# Recognizing a nonpolar patch with a polar rim: a minibinder for a sulfur carrier protein

A small nonpolar patch surrounded by polar groups poses a double problem. A binder must cover the hydrocarbon surface closely, yet any amide or charge it buries along the way needs a partner to replace the lost water. The molybdopterin synthase sulfur carrier subunit from Pseudomonadota presents such a site across its strands and neighboring loops.

The target sequence is: MNIDVRLNLLGVLGIKQSELAIDTPANATVATLISLIDQHNPGFAAALTNDSGGISPQFVFFINGRNAVHLDGMNTRLDAGDVVNVIPAIAGG

The starting minibinder, 79 residues long, is: MSKSKSKAKGEPNFILSKKQNKVIELVVKAYAASGGDVDILLITAAKEAKKLKLSKKEEEELRDFIEDYRESLLEKRAQ

Predicted structure:
């Protein structure tokens, strides 16, 4: 059974919508969500992940307002109605 | 009355509203424009929250979010 998860991109990834509602599989993770979007937006996953499959250091992910580093990163499980915010982690200098 | 999400009493996270997400977008843009000035995060959030007429609850949730974001940025600099 599929669940609805919302992804907010905040315009930083060049996608016109500021918010996407994604129908994801049950037991999906953040990585699952990104893979689904990448299927229709080539380069999306590469922009958000490092070479090891983890979160790119250029971004911070929040799941329902919680930073993914306090959860399971890309492996963080998603529930129906969850909101994922992808926000730049701009390194000063 | 409590909403269904508040059944998890003491849980700081809440699903952010469209207004809260808009304020976050403006805060991120201001941070980038400042060249990474973390002090502007809360100042901008308070200013934009008033312009968009966020409720007191929405402002409290937004502050928690912005502080967590600020800590992430500072941890990155400290390495």
């Amino acid at each position: 059974m599929n669940i609805d998860v919302r992804l907010n991109l905040l315009g930083v990834l060049g996608i016109k919508q500021s918010e996407l509602a994604i129908d994801t599989p049950a037991n999906a993770t953040v990585a699952t969500l990104i893979s689904l979007i990448d299927q229709h937006n080539p380069g999306f996953a590469a922009a958000l992940t490092n070479d090891s499959g983890g979160i790119s250091p250029q971004f911070v992910f929040f799941i329902n307002g919680r930073n993914a580093v306090h959860l399971d990163g890309m492996n963080t499980r998603l529930d129906a109605g969850d909101v994922v915010n992808v926000i730049p982690a701009i390194a000063g200098g | 009355m409590s909403k269904s999400k508040s059944k998890a009493k003491g849980e700081p996270n809440f699903i952010l509203s469209k207004k809260q997400n808009k304020v976050i977008e403006l805060v991120v843009k201001a941070y980038a424009a400042s060249g990474g000035d973390v002090d502007i995060l809360l100042i901008t959030a308070a200013k934009e929250a008033k312009k968009l007429k966020l409720s007191k609850k929405e402002e409290e949730e937004l502050r928690d979010f912005i502080e967590d974001y600020r800590e992430s940025l500072l941890e990155k600099r400290a390495q």

All structures and effects on binding described here come from computation, not measurement.

In the starting complex, binder Phe65 and Tyr69, on helix 4, cover target Phe62 and Ile87, while binder Val28 approaches from helix 2. At the rim, binder Glu11 forms a salt bridge with target Arg66, and binder Asn21 hydrogen-bonds to target Asn8 and Asn85. Every edit is made in the binder, and each mutant is compared with the parent sequence, the best design up to that point.

## 1. Ile15→Val

Ile15, in a binder loop, only grazes target Asn64, Gly81 and Val83. Shortening it to valine leaves predicted affinity about the same, and the parent sequence stays. Valine retains just a faint contact with Gly81, so the deleted carbon probably contributes little.

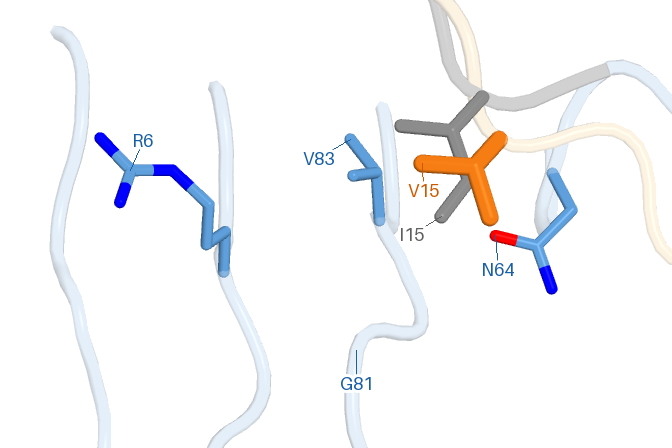
Ile15→Val near target Arg6, Asn64, Gly81 and Val83, with the old side chain gray, the new one orange and target residues blue. Dashes in these pictures mark polar contacts in a single prediction; the text follows the consensus of the predictions, so the two can differ.

## 2. Val28→Phe

Val28 rests against target Ile87 and Pro88, and the edit puts an aromatic ring in its place. The mutant ranks lower and is set aside. It has no reliable binding pose; the ring may be too large for the space that valine fills.

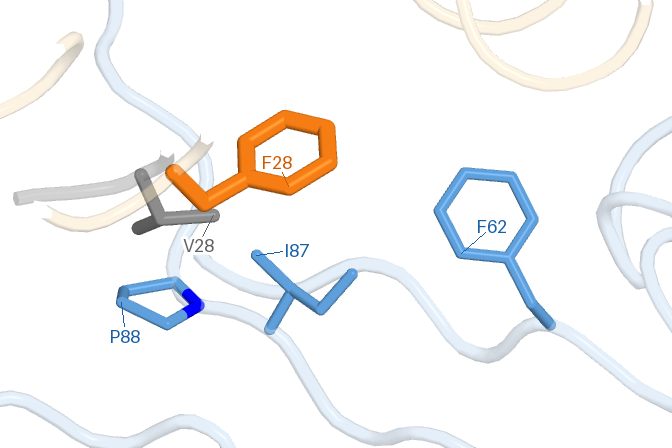
Val28→Phe beside target Phe62, Ile87 and Pro88.

## 3. Ile15→Leu

This edit moves the branch point of the loop side chain that skims target Asn64, Gly81 and Val83. Predicted affinity is higher, and the mutant becomes the parent sequence.

The binder shifts, bringing Leu15 against target Asp4, Arg6 and Val83. Binder Phe14 meets target Asn64 and Val83, and the backbone of binder Leu16 hydrogen-bonds to Arg6, although binder Asn21 loses its hydrogen bonds. Isoleucine and valine both branch next to the backbone; branching farther out probably lets leucine settle onto the target's strands.

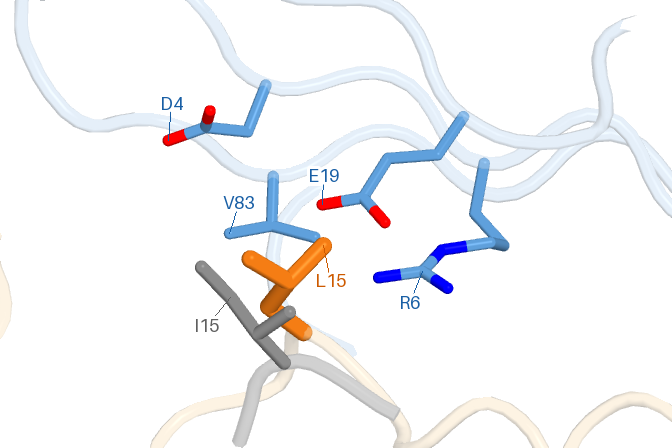
Ile15→Leu with target Asp4, Arg6, Glu19 and Val83, the old binder superimposed on the new pose.

## 4. Leu15→Trp, Ser17→Tyr and Ser72→Asn

Leu15 lies on target Asp4, Arg6 and Val83, and its loop neighbor Ser17 brushes Arg6. On helix 4, Ser72 touches target Val60 and hydrogen-bonds to target Asn67. With all three enlarged, the mutant is expected to be a much weaker binder and is dropped. It cannot be placed with confidence. Crowding is plausible, but no single edit can be blamed.

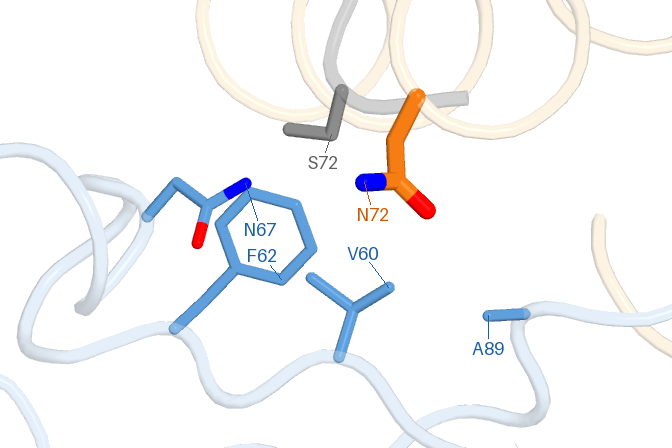
Ser72→Asn among target Val60, Phe62, Asn67 and Ala89.

## 5. Ile24→His, Tyr31→Val and Phe65→Asn

On helix 2, Ile24 contacts target Asn8 and Tyr31 contacts target Ala91, while Phe65 covers target Phe62, Asn85 and Ile87. Predicted affinity is far lower, so the parent sequence stands. No dependable complex emerges. Trading a central aromatic ring for a small amide could uncover the nonpolar patch, though either helix 2 edit might matter as much.

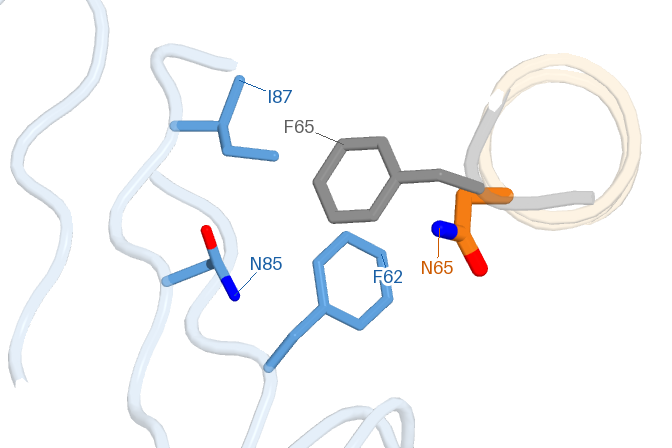
Phe65→Asn with target Phe62, Asn85 and Ile87, the mutant overlaid on the parent's pose.

## 6. Val28→Phe, Gly36→Leu and Lys76→Gly

Val28 now meets target Leu9 and Pro88, and Gly36, in a binder loop, just reaches target Ala91 and Gly92. Lys76, on helix 4, touches target Ala89 and hydrogen-bonds to the backbone of target Pro57. The mutant ranks far lower and is discarded, its pose uncertain. Phe28 is already unfavorable alone in the starting design, and removing a loop glycine while introducing a helical one may add backbone penalties.

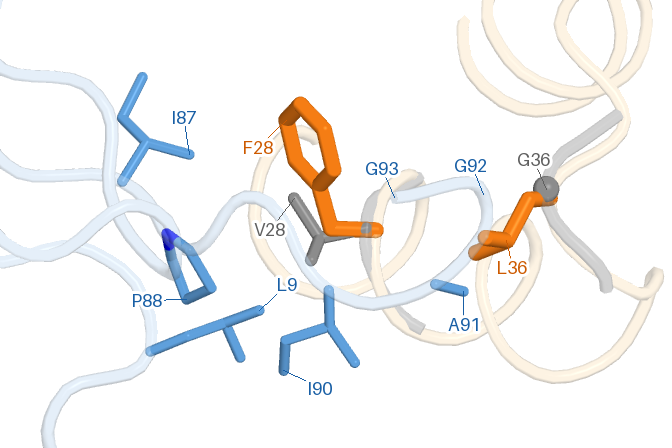
Val28→Phe and Gly36→Leu, overlaid on the parent's pose, near target Leu9, Ile87, Pro88, Ala91 and Gly92.

## 7. Ser72→Gln

Ser72, adjoining target Val60 and bonded to target Asn67, is exchanged for a longer polar residue. Predicted affinity is much lower, and serine stays. The mutant finds no convincing pose. Glutamine can also form hydrogen bonds, so size is the likelier difficulty: the helix may pass too close to the target to accommodate it.

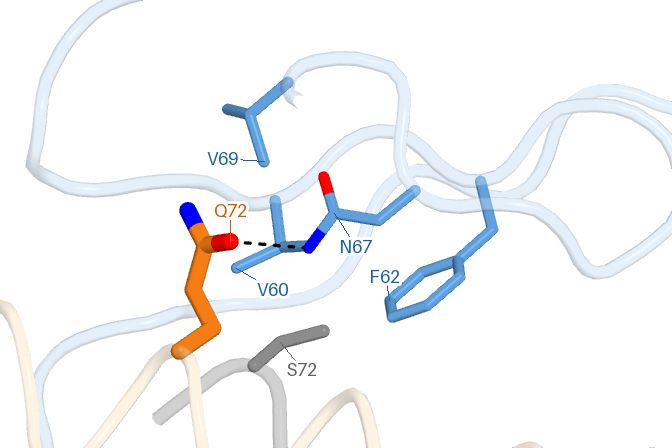
Ser72→Gln beside target Val60, Phe62, Asn67 and Val69.

## 8. Lys76→Leu

Leucine replaces the lysine that touches target Ala89 and bonds to the backbone of target Pro57. This mutant is expected to be a stronger binder, and Leu76 is carried forward.

Leu76 lies against Pro57, and a nonpolar contact with the proline ring may be worth more than a hydrogen bond for which water competes. Other changes complicate that reading. Binder Lys5 gains contact with target Leu78 and a salt bridge to target Asp82, while binder Phe14 leaves target Asn64 and Val83.

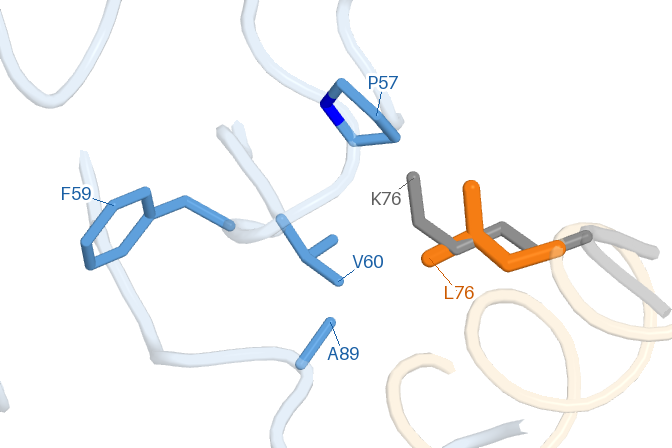
Lys76→Leu with target Pro57, Phe59, Val60 and Ala89.

## 9. Arg77→Met

Arg77, on helix 4, has no persistent partner on the target. With methionine there, the mutant ranks about level with the parent sequence, which is retained. Met77 finds no partner either, which probably explains the indifference. Binder Lys5 stops packing against target Asp82 at no evident cost.

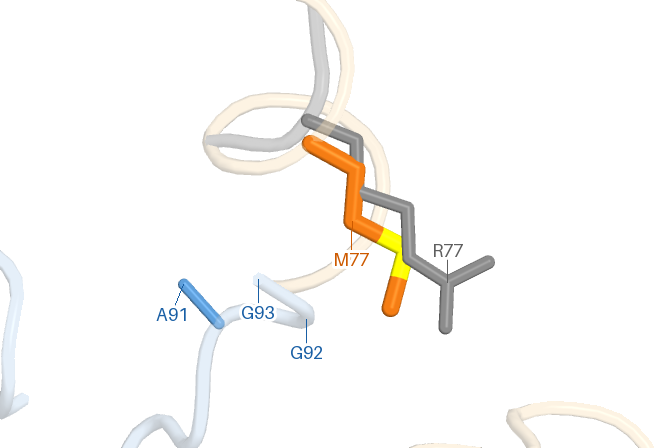
Arg77→Met shown with target Ala91, Gly92 and Gly93.

## 10. Ile24→His

Ile24, which leans on target Asn8, is now changed alone. Predicted affinity is far lower, and the edit is rejected. No trustworthy pose is available, but a flat, polar imidazole may fit poorly where an aliphatic group sat. This edit could suffice to explain mutant 5, leaving the importance of binder Phe65 unresolved.

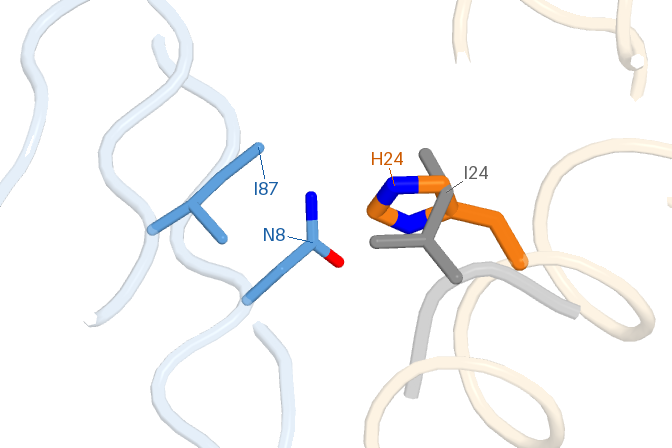
Ile24→His near target Asn8 and Ile87.

## 11. Arg77→His

Histidine takes the place of the arginine that lacks steady target contacts. Predicted affinity is essentially unchanged, and the parent sequence keeps Arg77. His77 is equally unengaged, though binder Lys3 loses contact with target Leu71. Together with the methionine result, this suggests that position 77 contributes little to recognition.

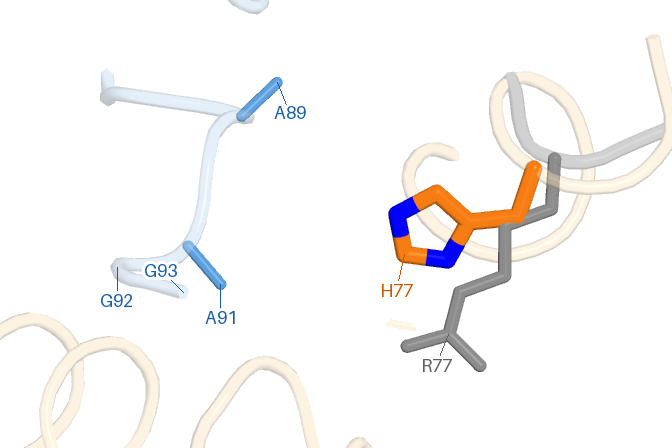
Arg77→His shown with target Ala89, Ala91, Gly92 and Gly93.

## 12. Leu15→Tyr, Asn21→Tyr and Tyr69→Gln

Leu15 covers target Asp4, Arg6 and Val83, while Asn21, on helix 2, lightly touches target Arg6, Asn8, Glu19 and Asn85. Tyr69 spans target Val60, Phe62 and Ile87 and hydrogen-bonds to the backbone of target Pro88. The mutant ranks lower and is not kept.

It docks differently. Tyr15 meets target Asn8 and Val83; Tyr21 lies against target Asn8, Gly11, Ile87 and Pro88 and bonds to the backbone of target Val86; Gln69 touches target Ile90 and bonds to its backbone. These new contacts may not repay the loss of the ring over Phe62, although the edits cannot be separated.

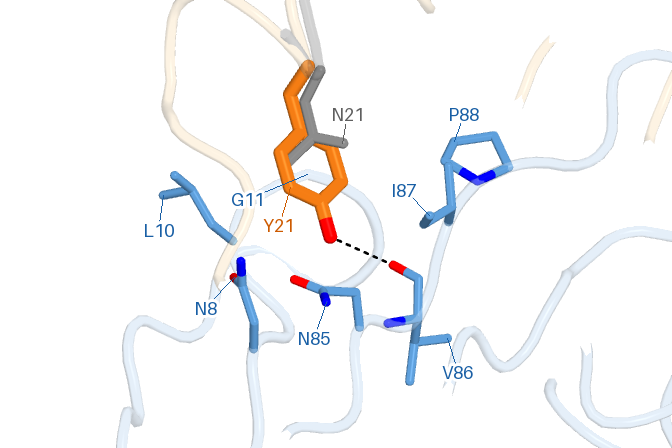
Asn21→Tyr with target Asn8, Gly11, Val86, Ile87 and Pro88, the old binder superimposed on the new pose.

## 13. Pro12→Arg, Leu15→Ile and Arg70→Lys

In the binder loop, Pro12 grazes target Asn64 and Leu15 rests on target Asp4, Arg6 and Val83. Arg70, on helix 4, makes no lasting contact. The result is expected to be a far weaker binder, and the parent sequence remains.

Arg12 still only grazes Asn64, Lys70 stays free, and Ile15 keeps only Val83. Binder Lys3 and Lys5 also lose contacts. This fits the earlier preference for leucine, though removing proline may loosen the loop as well.

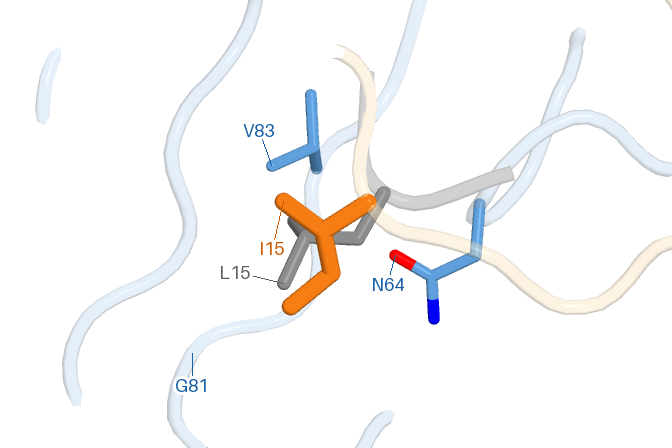
Leu15→Ile with target Asn64, Gly81 and Val83, the old binder superimposed on the new pose.

## 14. Glu25→Lys

This edit reverses the charge of a helix 2 residue that touches target Leu10. The mutant ranks about the same and is not adopted. Lys25 hydrogen-bonds to target Ser18, binder Asn21 and Ile24 reach Leu10, and Asn21 bonds to target Glu19. Meanwhile, binder Lys5 loses its packing against target Ile63, Leu78 and Asp82. The gains and losses may cancel, or may all be minor.

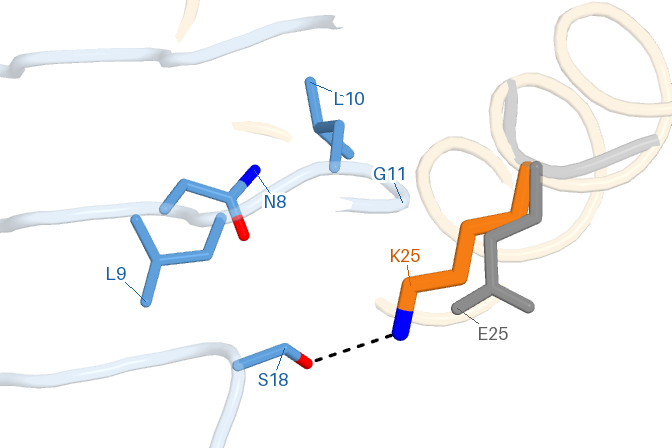
Glu25→Lys near target Asn8, Leu9, Leu10, Gly11 and Ser18.

## 15. Leu16→Gln, Ser72→Leu and Leu73→Lys

Leu16 bonds through its backbone to target Arg6. On helix 4, Ser72 engages target Val60 and Asn67, and Leu73 touches target Ala89. Predicted affinity is much lower, and none of the edits is kept. The binding mode is unresolved. Leucine at position 72 adds bulk and removes the hydroxyl, a likely liability given mutant 7, but the other edits may contribute.

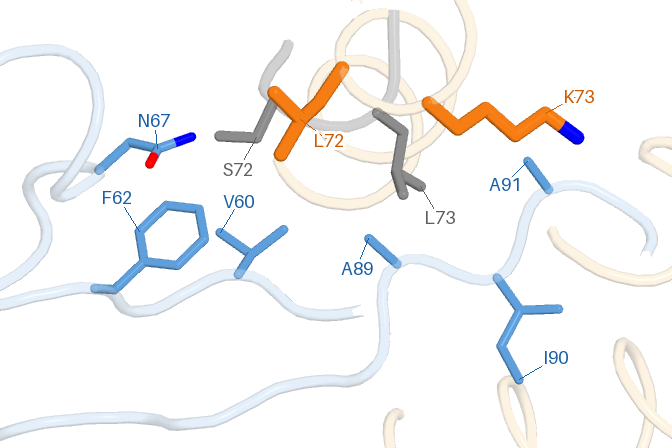
Ser72→Leu and Leu73→Lys beside target Val60, Phe62, Asn67 and Ala89.

## 16. Ser4→Leu, Asn21→Gln and Asp68→Leu

Ser4, on helix 1, brushes target Leu71, and Asn21 sits loosely by target Arg6, Asn8, Glu19 and Asn85. Asp68, on helix 4, lies against target Phe62. The mutant ranks higher, and all three edits enter the parent sequence.

Leu68 contacts both Phe62 and target Gly65, and binder Val28 regains target Ile87, while binder Lys3 and Lys5 lose contacts. Leu4 only skims target Arg66, as Gln21 does target Asn8, Ser18 and Glu19. Replacing a carboxylate with hydrocarbon beside an aromatic ring is a plausible source of the gain, but that edit is not tested alone.

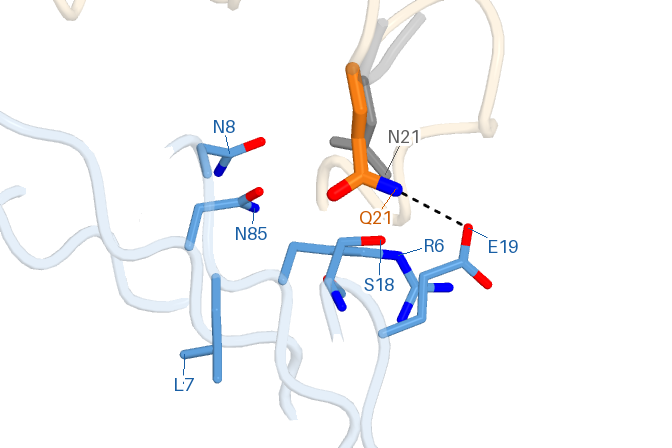
Asn21→Gln among target Arg6, Asn8, Ser18, Glu19 and Asn85.

## 17. Phe14→Val, Leu16→Tyr and Ser72→Glu

In the binder loop, Phe14 touches target Gly65 and bonds through its backbone to target Asn85, while Leu16 just reaches target Asn8 and Asn85. Ser72 still meets target Val60 and Asn67. This mutant is expected to be a much weaker binder and is set aside. It has no well-defined pose. Glutamate may force both bulk and charge into a tight space, although the loop edits could also be responsible.

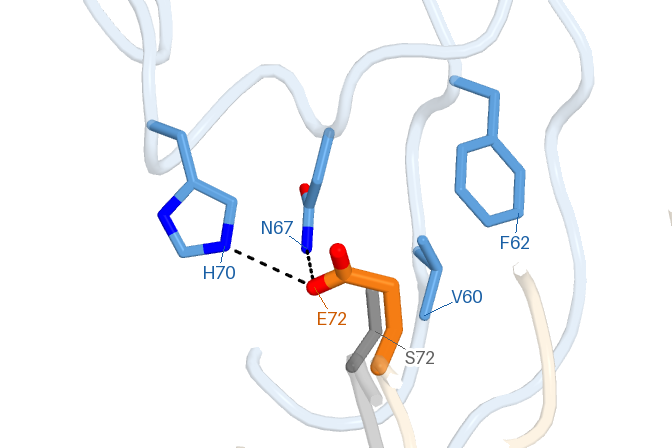
Ser72→Glu with target Val60, Phe62, Asn67 and His70.

## 18. Leu16→Ile, Tyr69→Arg and Glu75→Asp

Leu16 lightly contacts target Asn8 and Asn85. Tyr69 covers target Phe62 and Ile87 and bonds to the backbone of target Pro88, and Glu75, farther along helix 4, hydrogen-bonds to target His70. The mutant ranks far lower, leaving the parent sequence in place. Its contacts cannot be assigned reliably. Arginine may suit the nonpolar patch poorly, and aspartate may fall short of His70, but neither effect is isolated.

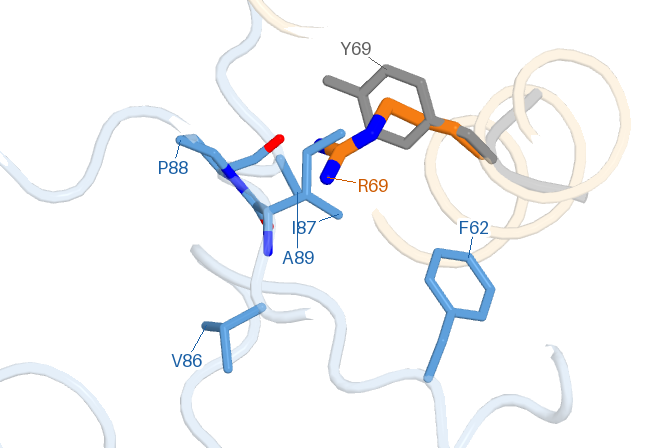
Tyr69→Arg, overlaid on the parent's pose, with target Phe62, Val86, Ile87, Pro88 and Ala89.

## What the target asks of a binder

The best design is mutant 16, which carries Ser4→Leu, Ile15→Leu, Asn21→Gln, Asp68→Leu and Lys76→Leu. Its predicted affinity is far higher than that of the starting design, and its interface is modelled with confidence.

Its sequence is: MSKLKSKAKGEPNFLLSKKQQKVIELVVKAYAASGGDVDILLITAAKEAKKLKLSKKEEEELRDFIELYRESLLELRAQ

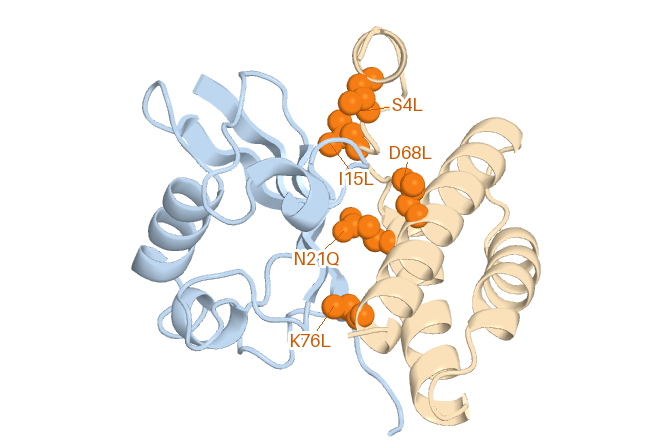
The whole final complex, with the target pale blue, the binder pale orange and side chains that differ from the start as orange spheres.

The predictions favor a nonpolar helix face over target Phe62, supplied by binder Phe65, Leu68 and Tyr69, with the tyrosine also bonding to the backbone of target Pro88. Binder Val28 and Leu73 extend the cover to target Ile87 and Ala89, respectively, and leucine is preferred to lysine at binder position 76. Within this face, binder position 72 appears to need a small hydrogen-bonding side chain for target Asn67: every mutant that enlarges the serine ranks far lower, though only glutamine is tested alone.

At the rim, the predictions favor leucine at binder position 15, lying across target Arg6 and Val83. The best design also pairs the backbone of binder Phe14 with target Asn85, and binder Glu75 with target His70. Binder positions 25 and 77 tolerate the edits tried. The changes to avoid in the binder are added bulk at 28 or 72, histidine in place of Ile24 and, on the less direct evidence of combined edits, polar replacements for the rings at 65 and 69.